User: How does this 74-residue minibinder sit on its target, a UspA domain-containing protein from an unclassified Escherichia?

Target: MYRNIVIPVNVFSRDDREQAFLHAQFFANVSSGHVHLLGFIPEYLRVLERGYISDMHRFKEGLRGQAVCRLAHIAEQLVLPEGFIHTYVHFGTLPEGIKELAEQQLADVIVLGATQELGFIDMLRQFSVPLLVI

Starting design: DNTLISREKAREFARDLRLIVRELGKGATPSQRRKYKAAYEDYKALVDNGVIITAGIIRAHLNRVLAINSEPLD

Backbone model:
């Protein structure tokens, strides 16, 4: 029943994601499902868009490049068949990014780590897609 | 990058950098936390001593903090 699983990932966080990943890969394996990792930049780094640097586009592109590389490294921790792990990097607000990806990929569940900052969970409760906090 | 940063913006960045190093320091090793603290204190000392802040200085301190964050935990 879990054909598409969305997992948001703070690519600058050192949070332990082991349990969330173990559960997600178990669900994906029993369903021949896909895992979609949504890499995001935490809000405390997005405040830097306020114009301290005259060429903020160049700095933002640098952060995107780092986020892509970090997410690829994080994705290596998942044990799934080739082609079943997908990565995406999002720069907007996290609830917006989760909603967009879940709609695009027809997500069956969104998996959140229990140690992850969850201040946005109330905004996510308006989604039709189930949330699993591990 | 020689663009001059106003005193108000230089102080605003000090506050933002303090938040950034606090958040990145969660789960970091004691050695990494010392490096984060040093990066913040080095920048704050520039502002407190009246050094003229450029965009290049801000970028250098951001890159220093991001480099610490990219270190492996072992």
């Amino acid at each position: 029943m879990y054909r598409n699983i969305v997992i948001p990932v703070n690519v600058f966080s050192r949070d332990d994601r082991e349990q969330a990943f173990l559960h997600a890969q178990f669900f994906a394996n029993v369903s021949s499902g896909h895992v979609h990792l949504l890499g995001f930049i935490p809000e405390y780094l997005r405040v830097l868009e306020r114009g301290y640097i005259s060429d903020m586009h160049r700095f933002k592109e640098g952060l995107r490049g780092q986020a892509v590389c970090r997410l690829a490294h994080i994705a290596e921790q998942l044990v799934l068949p080739e082609g079943f792990i997908h990565t995406y990097v999002h720069f907007g607000t996290l609830p917006e990014g989760i909603k967009e990806l879940a709609e695009q990929q027809l997500a069956d569940v969104i998996v959140l780590g229990a140690t992850q900052e969850l201040g946005f969970i109330d905004m996510l409760r308006q989604f039709s897609v189930p949330l699993l906090v591990i | 990058d020689n663009t001059l940063i106003s005193r108000e913006k230089a102080r605003e960045f000090a506050r933002d950098l303090r938040l950034i190093v606090r958040e990145l320091g969660k789960g970091a090793t004691p050695s990494q936390r010392r490096k984060y603290k040093a990066a913040y204190e080095d920048y704050k000392a520039l502002v407190d001593n009246g050094v003229i802040i450029t965009a290049g200085i801000i970028r250098a301190h951001l890159n220093r903090v991001l480099a610490i964050n990219s270190e492996p935990l072992d």

Model: None of these binders has been made or tested; structures and binding effects alike are predictions. The binder's first and third helices lie against target Y44, L45, V47, L48, Y52, I53 and F59, while its C-terminal end reaches target F12, R14 and R70.

User: Binder N69 hydrogen-bonds to target R70, R14 and the F12 backbone. After N69→V, is binding more or less avid?

Model: Much more avid, the prediction suggests. The pose shifts, and valine nestles against target F12, L63 and Q66, with a backbone hydrogen bond to R70. This largely hydrophobic patch probably prefers a nonpolar partner. This candidate becomes the best design so far.

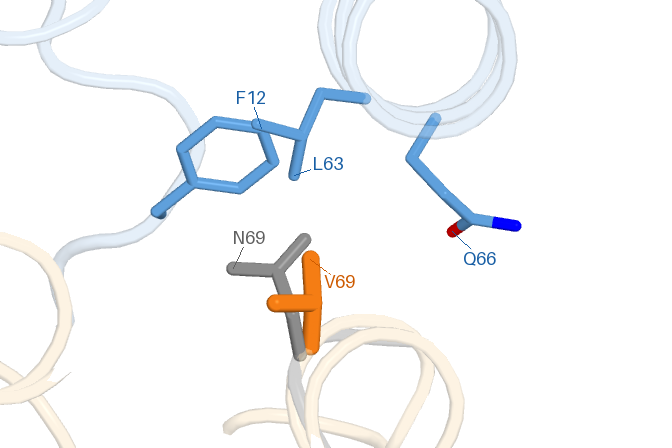
N69→V by target F12, L63 and Q66, with the old binder overlaid on the new pose (old side chain gray, new orange, target residues blue). The close-ups each come from a single predicted structure, whose polar contacts are dashed; a bond that most other predictions lack is treated as absent in the text.

User: Binder E71 makes a backbone hydrogen bond to target R70, which P72 grazes. Does E71→L/P72→S improve affinity?

Model: No, predicted affinity drops sharply, and no reliable pose emerges. Losing an acid near arginine or a rigid proline could each matter. V69 alone carries forward.

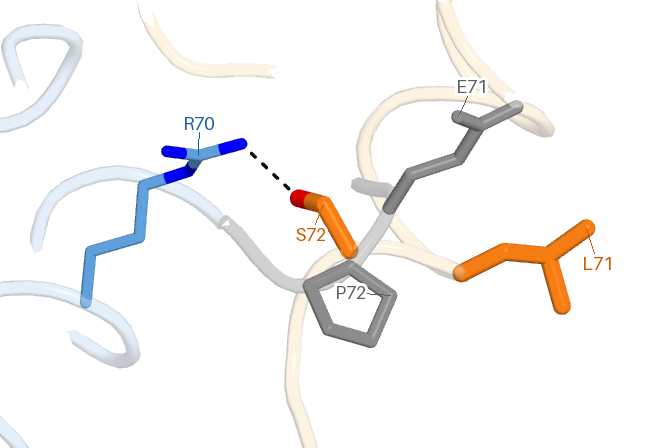
E71→L/P72→S near target R70.

User: Binder G27 pairs backbones with target R14. Assuming G27→N, is binding predicted to drop?

Model: No, it's predicted to stay about level. Asparagine hydrogen-bonds to R14 and touches target S13, but contacts with target F59 and L63 fade, perhaps offsetting that. Glycine stays.

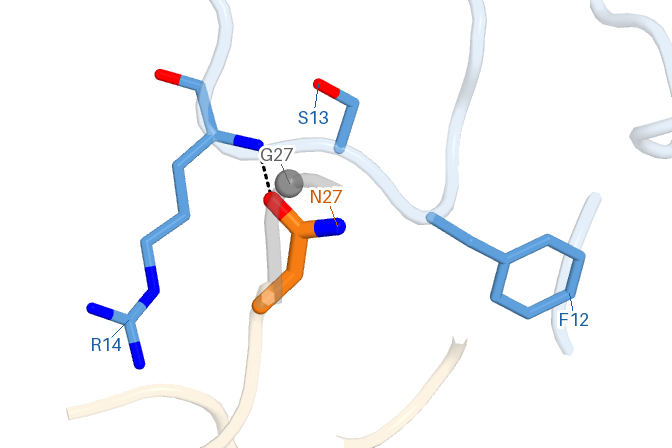
G27→N beside target F12, S13 and R14.

User: Binder I20 rests on target L48 and F59, and L24 on F12. Can I order I20→V/L24→F without losing binding?

Model: Yes, binding is expected to improve. Valine meets target V47, while phenylalanine spans F12, L45 and L63. A smaller side chain beside a larger one may fit this hydrophobic surface better, though neither earns separate credit. Both join the best design so far.

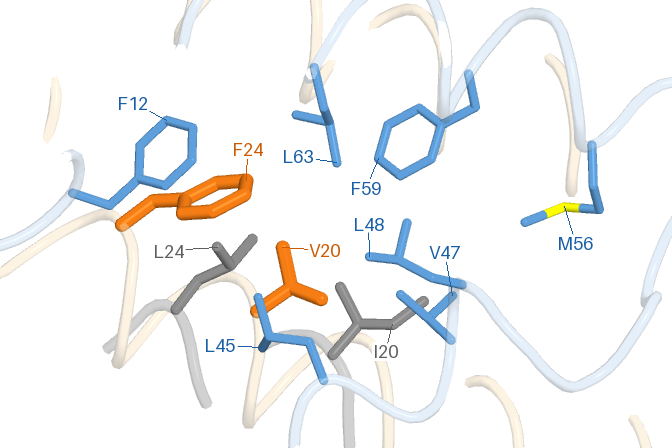
I20→V/L24→F among target F12, L45, V47, L48 and L63.

User: Binder D1 and T3 make no lasting contact, and G27 now pairs backbones with target F12. How does binding shift with D1→N/T3→E/G27→N?

Model: It hardly shifts in the prediction. N1 stays free, E3 brushes target S54, and N27 hydrogen-bonds to S13 and the R14 backbone. These peripheral contacts apparently add little, and the candidate is set aside.

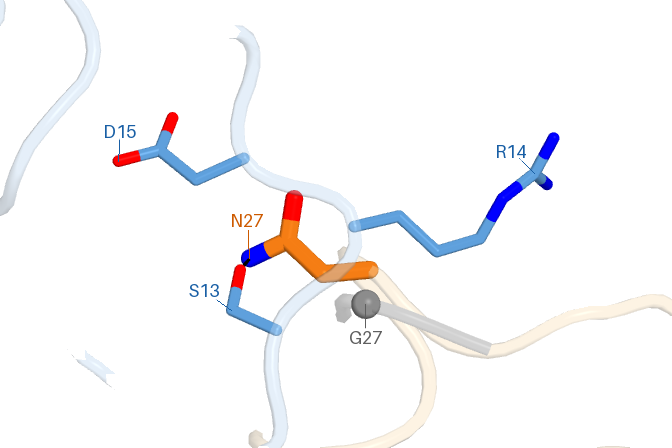
G27→N by target S13, R14 and D15, with the old binder overlaid on the new pose.

User: Binder N63 has no regular target partner. After N63→D, is binding more or less avid?

Model: Less avid, as modelled. Aspartate forms a salt bridge with target R58, but binder R59 ends up near that same positive charge, and both R59 and L62 leave target I53. Those costs may outweigh the bridge, so N63 stays.

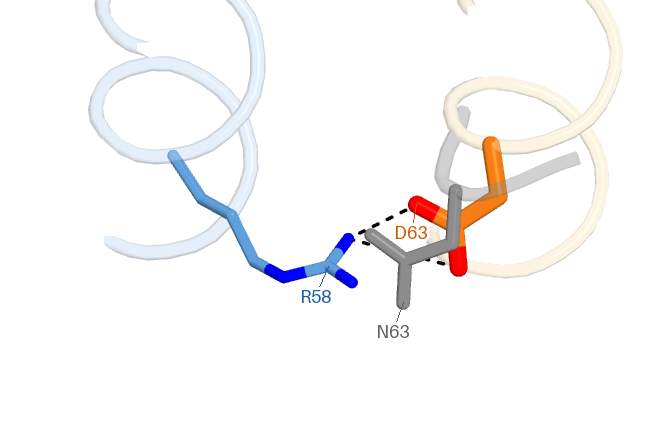
N63→D beside target R58.

User: Binder A14 and N63 lack stable contacts, while G27 pairs with the target F12 backbone. Does A14→L/G27→N/N63→D improve affinity?

Model: Yes, predicted affinity improves. N27 hydrogen-bonds to target S13 and R14, D63 pairs with R58, and L14 makes no lasting contact. Leucine might stabilize the binder's helix, but it isn't tested alone, and the contacts don't explain why the combination helps. All three enter the best design so far.

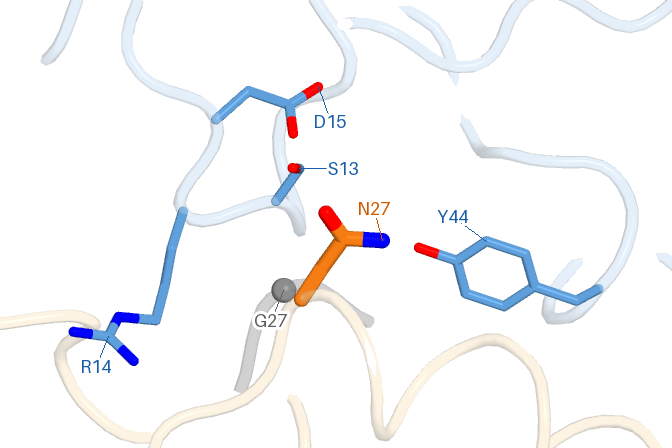
G27→N by target S13, R14, D15 and Y44, with the old binder overlaid on the new pose.

User: Binder L66 lies against target F59, G62 and L63. Assuming L66→Y, is binding predicted to drop?

Model: Yes, it's predicted to drop steeply. Tyrosine keeps those neighbors and adds target Q66, but its ring is probably too bulky this close to the target helix. Leucine stays.

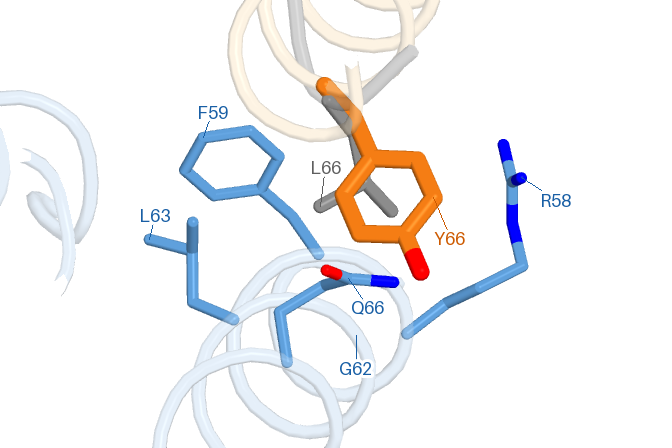
L66→Y against target F59, G62, L63 and Q66.

User: Binder L19 only skims target V47. Can I order L19→A without losing binding?

Model: No, expect a large loss. Alanine just brushes target Y44, and the backbone hydrogen bonds from binder N27 and A28 to target R14 disappear. Leucine's slight contact doesn't explain this; it may help position the binder's first helix. It is retained.

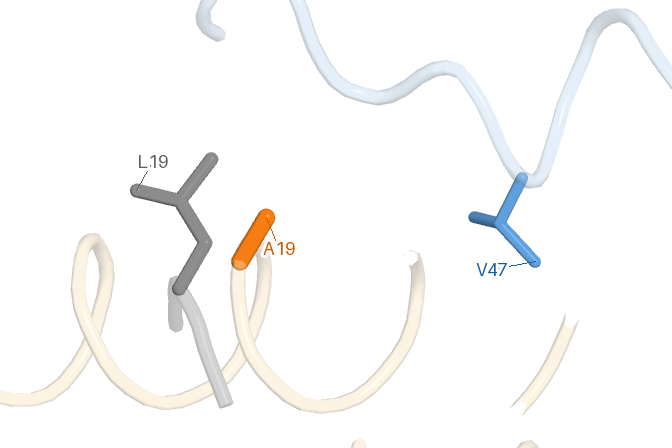
L19→A near target V47.

User: Binder K9 leans on target Y52, and E71's backbone bonds to R70. How does binding shift with K9→E/E71→A?

Model: It shifts far downward in the prediction. E9 scarcely reaches Y52, and A71 loses hold of R70. Shortening and reversing the charge of lysine may hurt, as may loosening the tail. Neither substitution is kept.

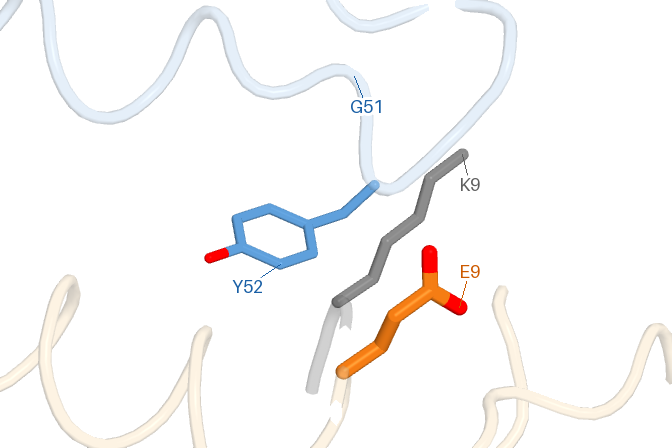
K9→E near target G51 and Y52.

User: Binder N27 hydrogen-bonds to target S13 and R14. After N27→W, is binding more or less avid?

Model: Apparently neither; predicted binding is about the same. Tryptophan spreads across target S13, D15, Y44 and T115 and keeps the backbone bond to R14. This edge seems to offer room without rewarding bulk, so N27 stays.

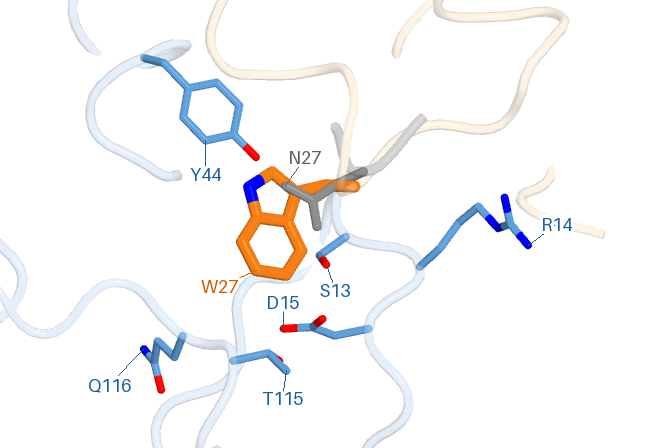
N27→W among target S13, R14, D15, Y44 and T115.

User: Binder D16 touches target V47, forms a salt bridge with R50 and hydrogen-bonds to Y52. I58 contacts target Y52 and I53, and L66 contacts F59, G62 and L63. Does D16→E/I58→V/L66→M improve affinity?

Model: No, computed affinity falls heavily. E16 loses the bridge and hydrogen bond, V58 retains only I53, and M66 keeps leucine's partners. A weakened hold around target R50 and Y52 is a plausible cause, though no single substitution can be blamed. None carries forward.

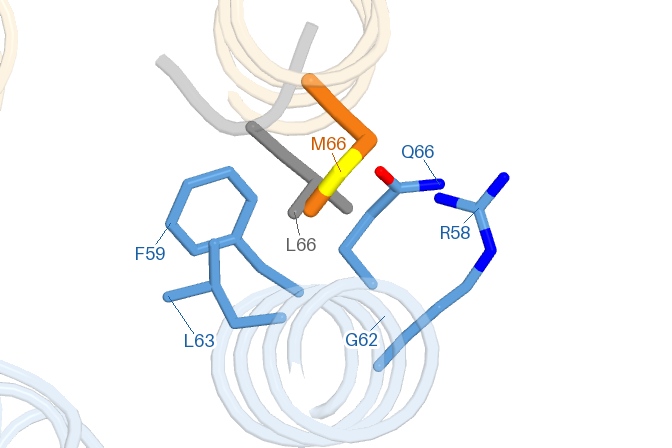
L66→M against target F59, G62 and L63.

User: Assume D16→I alone, replacing that binder aspartate by target V47, R50 and Y52. Is binding predicted to drop?

Model: Yes, it's predicted to drop greatly. Isoleucine touches only V47, and binder F13 also leaves target Y52. Together with the glutamate candidate, this suggests the site needs both aspartate's charge and its short reach. D16 stays.

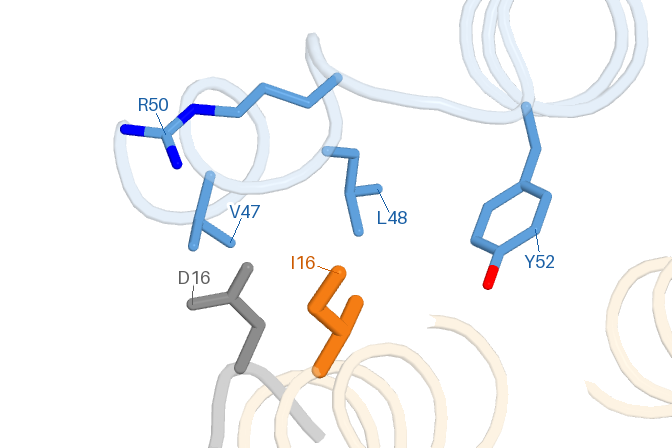
D16→I near target V47, L48, R50 and Y52.

User: Binder K9 rests on target Y52, and R59 on I53 and the like-charged R58. Can I order K9→R/R59→Q without losing binding?

Model: No, modelled binding falls substantially. R9 keeps Y52 and hydrogen-bonds to the target backbone at R50 and G51, while Q59 keeps I53 and removes the like-charge pairing. These favorable-looking contacts don't account for the loss, and both substitutions are dropped.

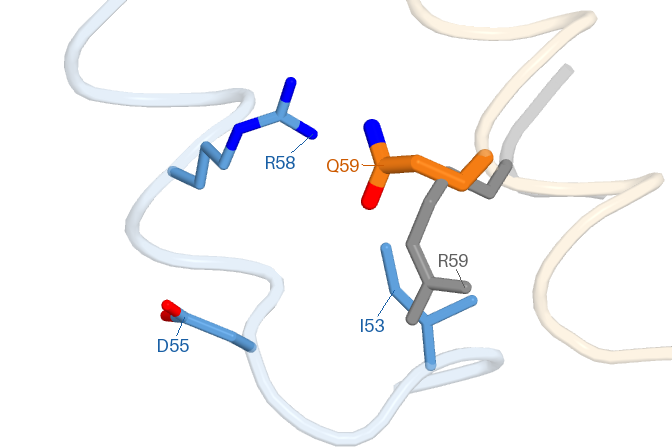
R59→Q near target I53, D55 and R58.

User: Binder V20 contacts target L45 and L48, E23 contacts Y44, and L62 contacts M56 and F59. How does binding shift with V20→I/E23→I/L62→W?

Model: Predicted binding shifts sharply downward, with no dependable placement on the target. Tryptophan may overcrowd the middle of the interface, but either other substitution could contribute. The best design so far stands.

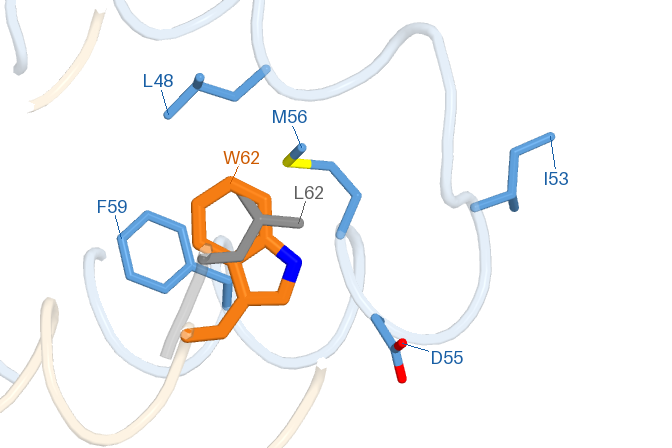
L62→W near target L48, I53, M56 and F59.

User: Binder V69 sits against target F12 and L45, and both it and E71 make backbone bonds to R70. After V69→L/E71→A, is binding more or less avid?

Model: Less avid, by prediction. Leucine keeps valine's contacts, but A71 only grazes R70, and binder S70 loses its bond to that arginine too. A looser tail or a poorer leucine fit could be responsible. Neither is adopted.

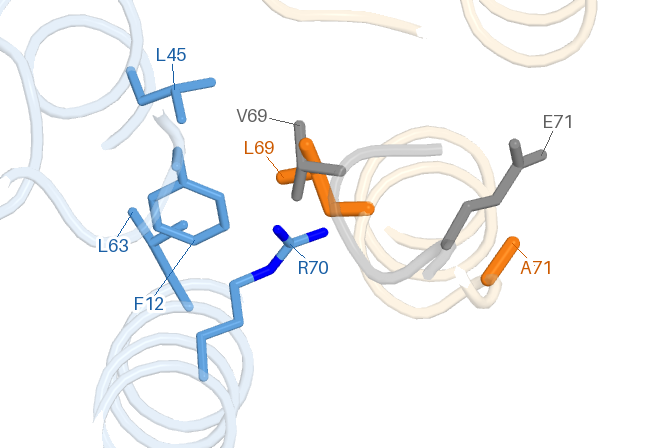
V69→L/E71→A by target F12, L45, L63 and R70.

User: Binder N27 bonds to target S13 and R14, while V69 lies on F12 and L45. Does N27→L/V69→E improve affinity?

Model: No, predicted affinity plunges, and the pose becomes uncertain. Since binder position 27 tolerates glycine and tryptophan, a charge against the hydrophobic patch is the likelier cause, though it isn't isolated. N27 and V69 stay.

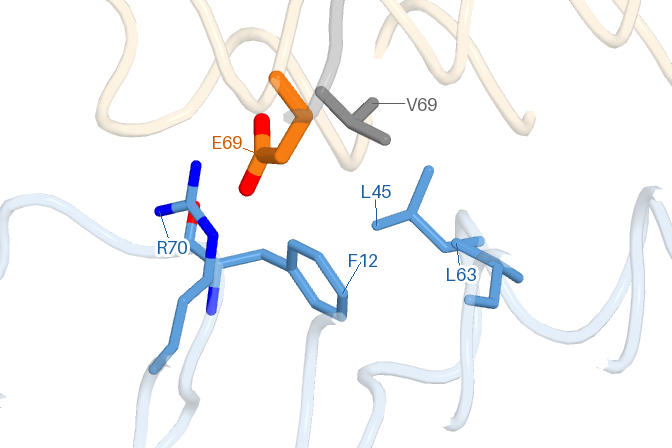
V69→E overlaid on the earlier design's pose, by target F12, L45, L63 and R70.

User: Binder K9 touches target Y52, and V65 lightly meets L48 and F59. Assuming K9→M/V65→K, is binding predicted to drop?

Model: Yes, it's predicted to drop a long way. Methionine still touches Y52, while K65 finds no lasting partner. Adding a charge near target L48 and F59 may be costly, as may removing one at binder position 9. The candidate is set aside.

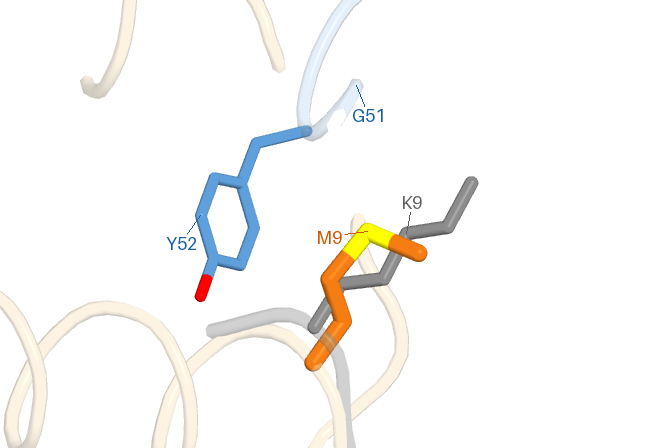
K9→M beside target G51 and Y52.

User: Binder A28 and E71 make backbone bonds to target R14 and R70 respectively, and L73 covers S13 and R14. Can I order A28→D/E71→I/L73→V without losing binding?

Model: No, binding is expected to fall. D28 and V73 only skim R14, and I71 hardly reaches R70. The binder's loops probably hold this edge less securely, so none is kept.

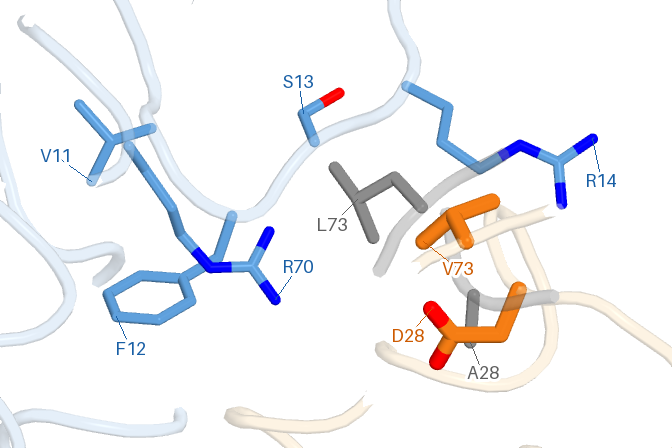
L73→V/A28→D near target F12, S13, R14 and R70.

User: Which design is best overall, and what does this target want?

Model: The best carries A14→L/I20→V/L24→F/G27→N/N63→D/N69→V. It is predicted to bind far better than the starting design, with a confidently modelled interface.

Final design: DNTLISREKAREFLRDLRLVVREFGKNATPSQRRKYKAAYEDYKALVDNGVIITAGIIRAHLDRVLAIVSEPLD

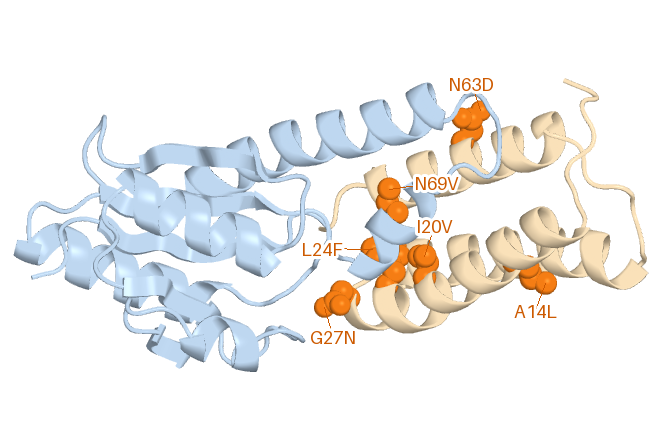
The final complex, with the target pale blue, the binder pale orange and the substituted side chains as orange spheres.

The predictions favor a closely fitted hydrophobic center: binder F13 and V20 by target L48, F24 by Y44, leucines at 62 and 66 by F59, and a small nonpolar V69 by F12 and L45. They favor a short acid at binder 16 for target R50 and Y52, with K9, E12 and I58 around that tyrosine. L19 matters despite its slight contact.

At the edges, they favor keeping binder A28, E71 and L73 near target R14 and R70, although that evidence comes from combined substitutions. Binder position 27 is permissive, and D63 appears in an improved design only alongside other changes. The predictions argue against tyrosine at binder 66, alanine at 19 and removing the acid at 16, and more tentatively against bulk at 62 or charge at 65 and 69. An extra contact or salt bridge does not by itself mean better predicted binding.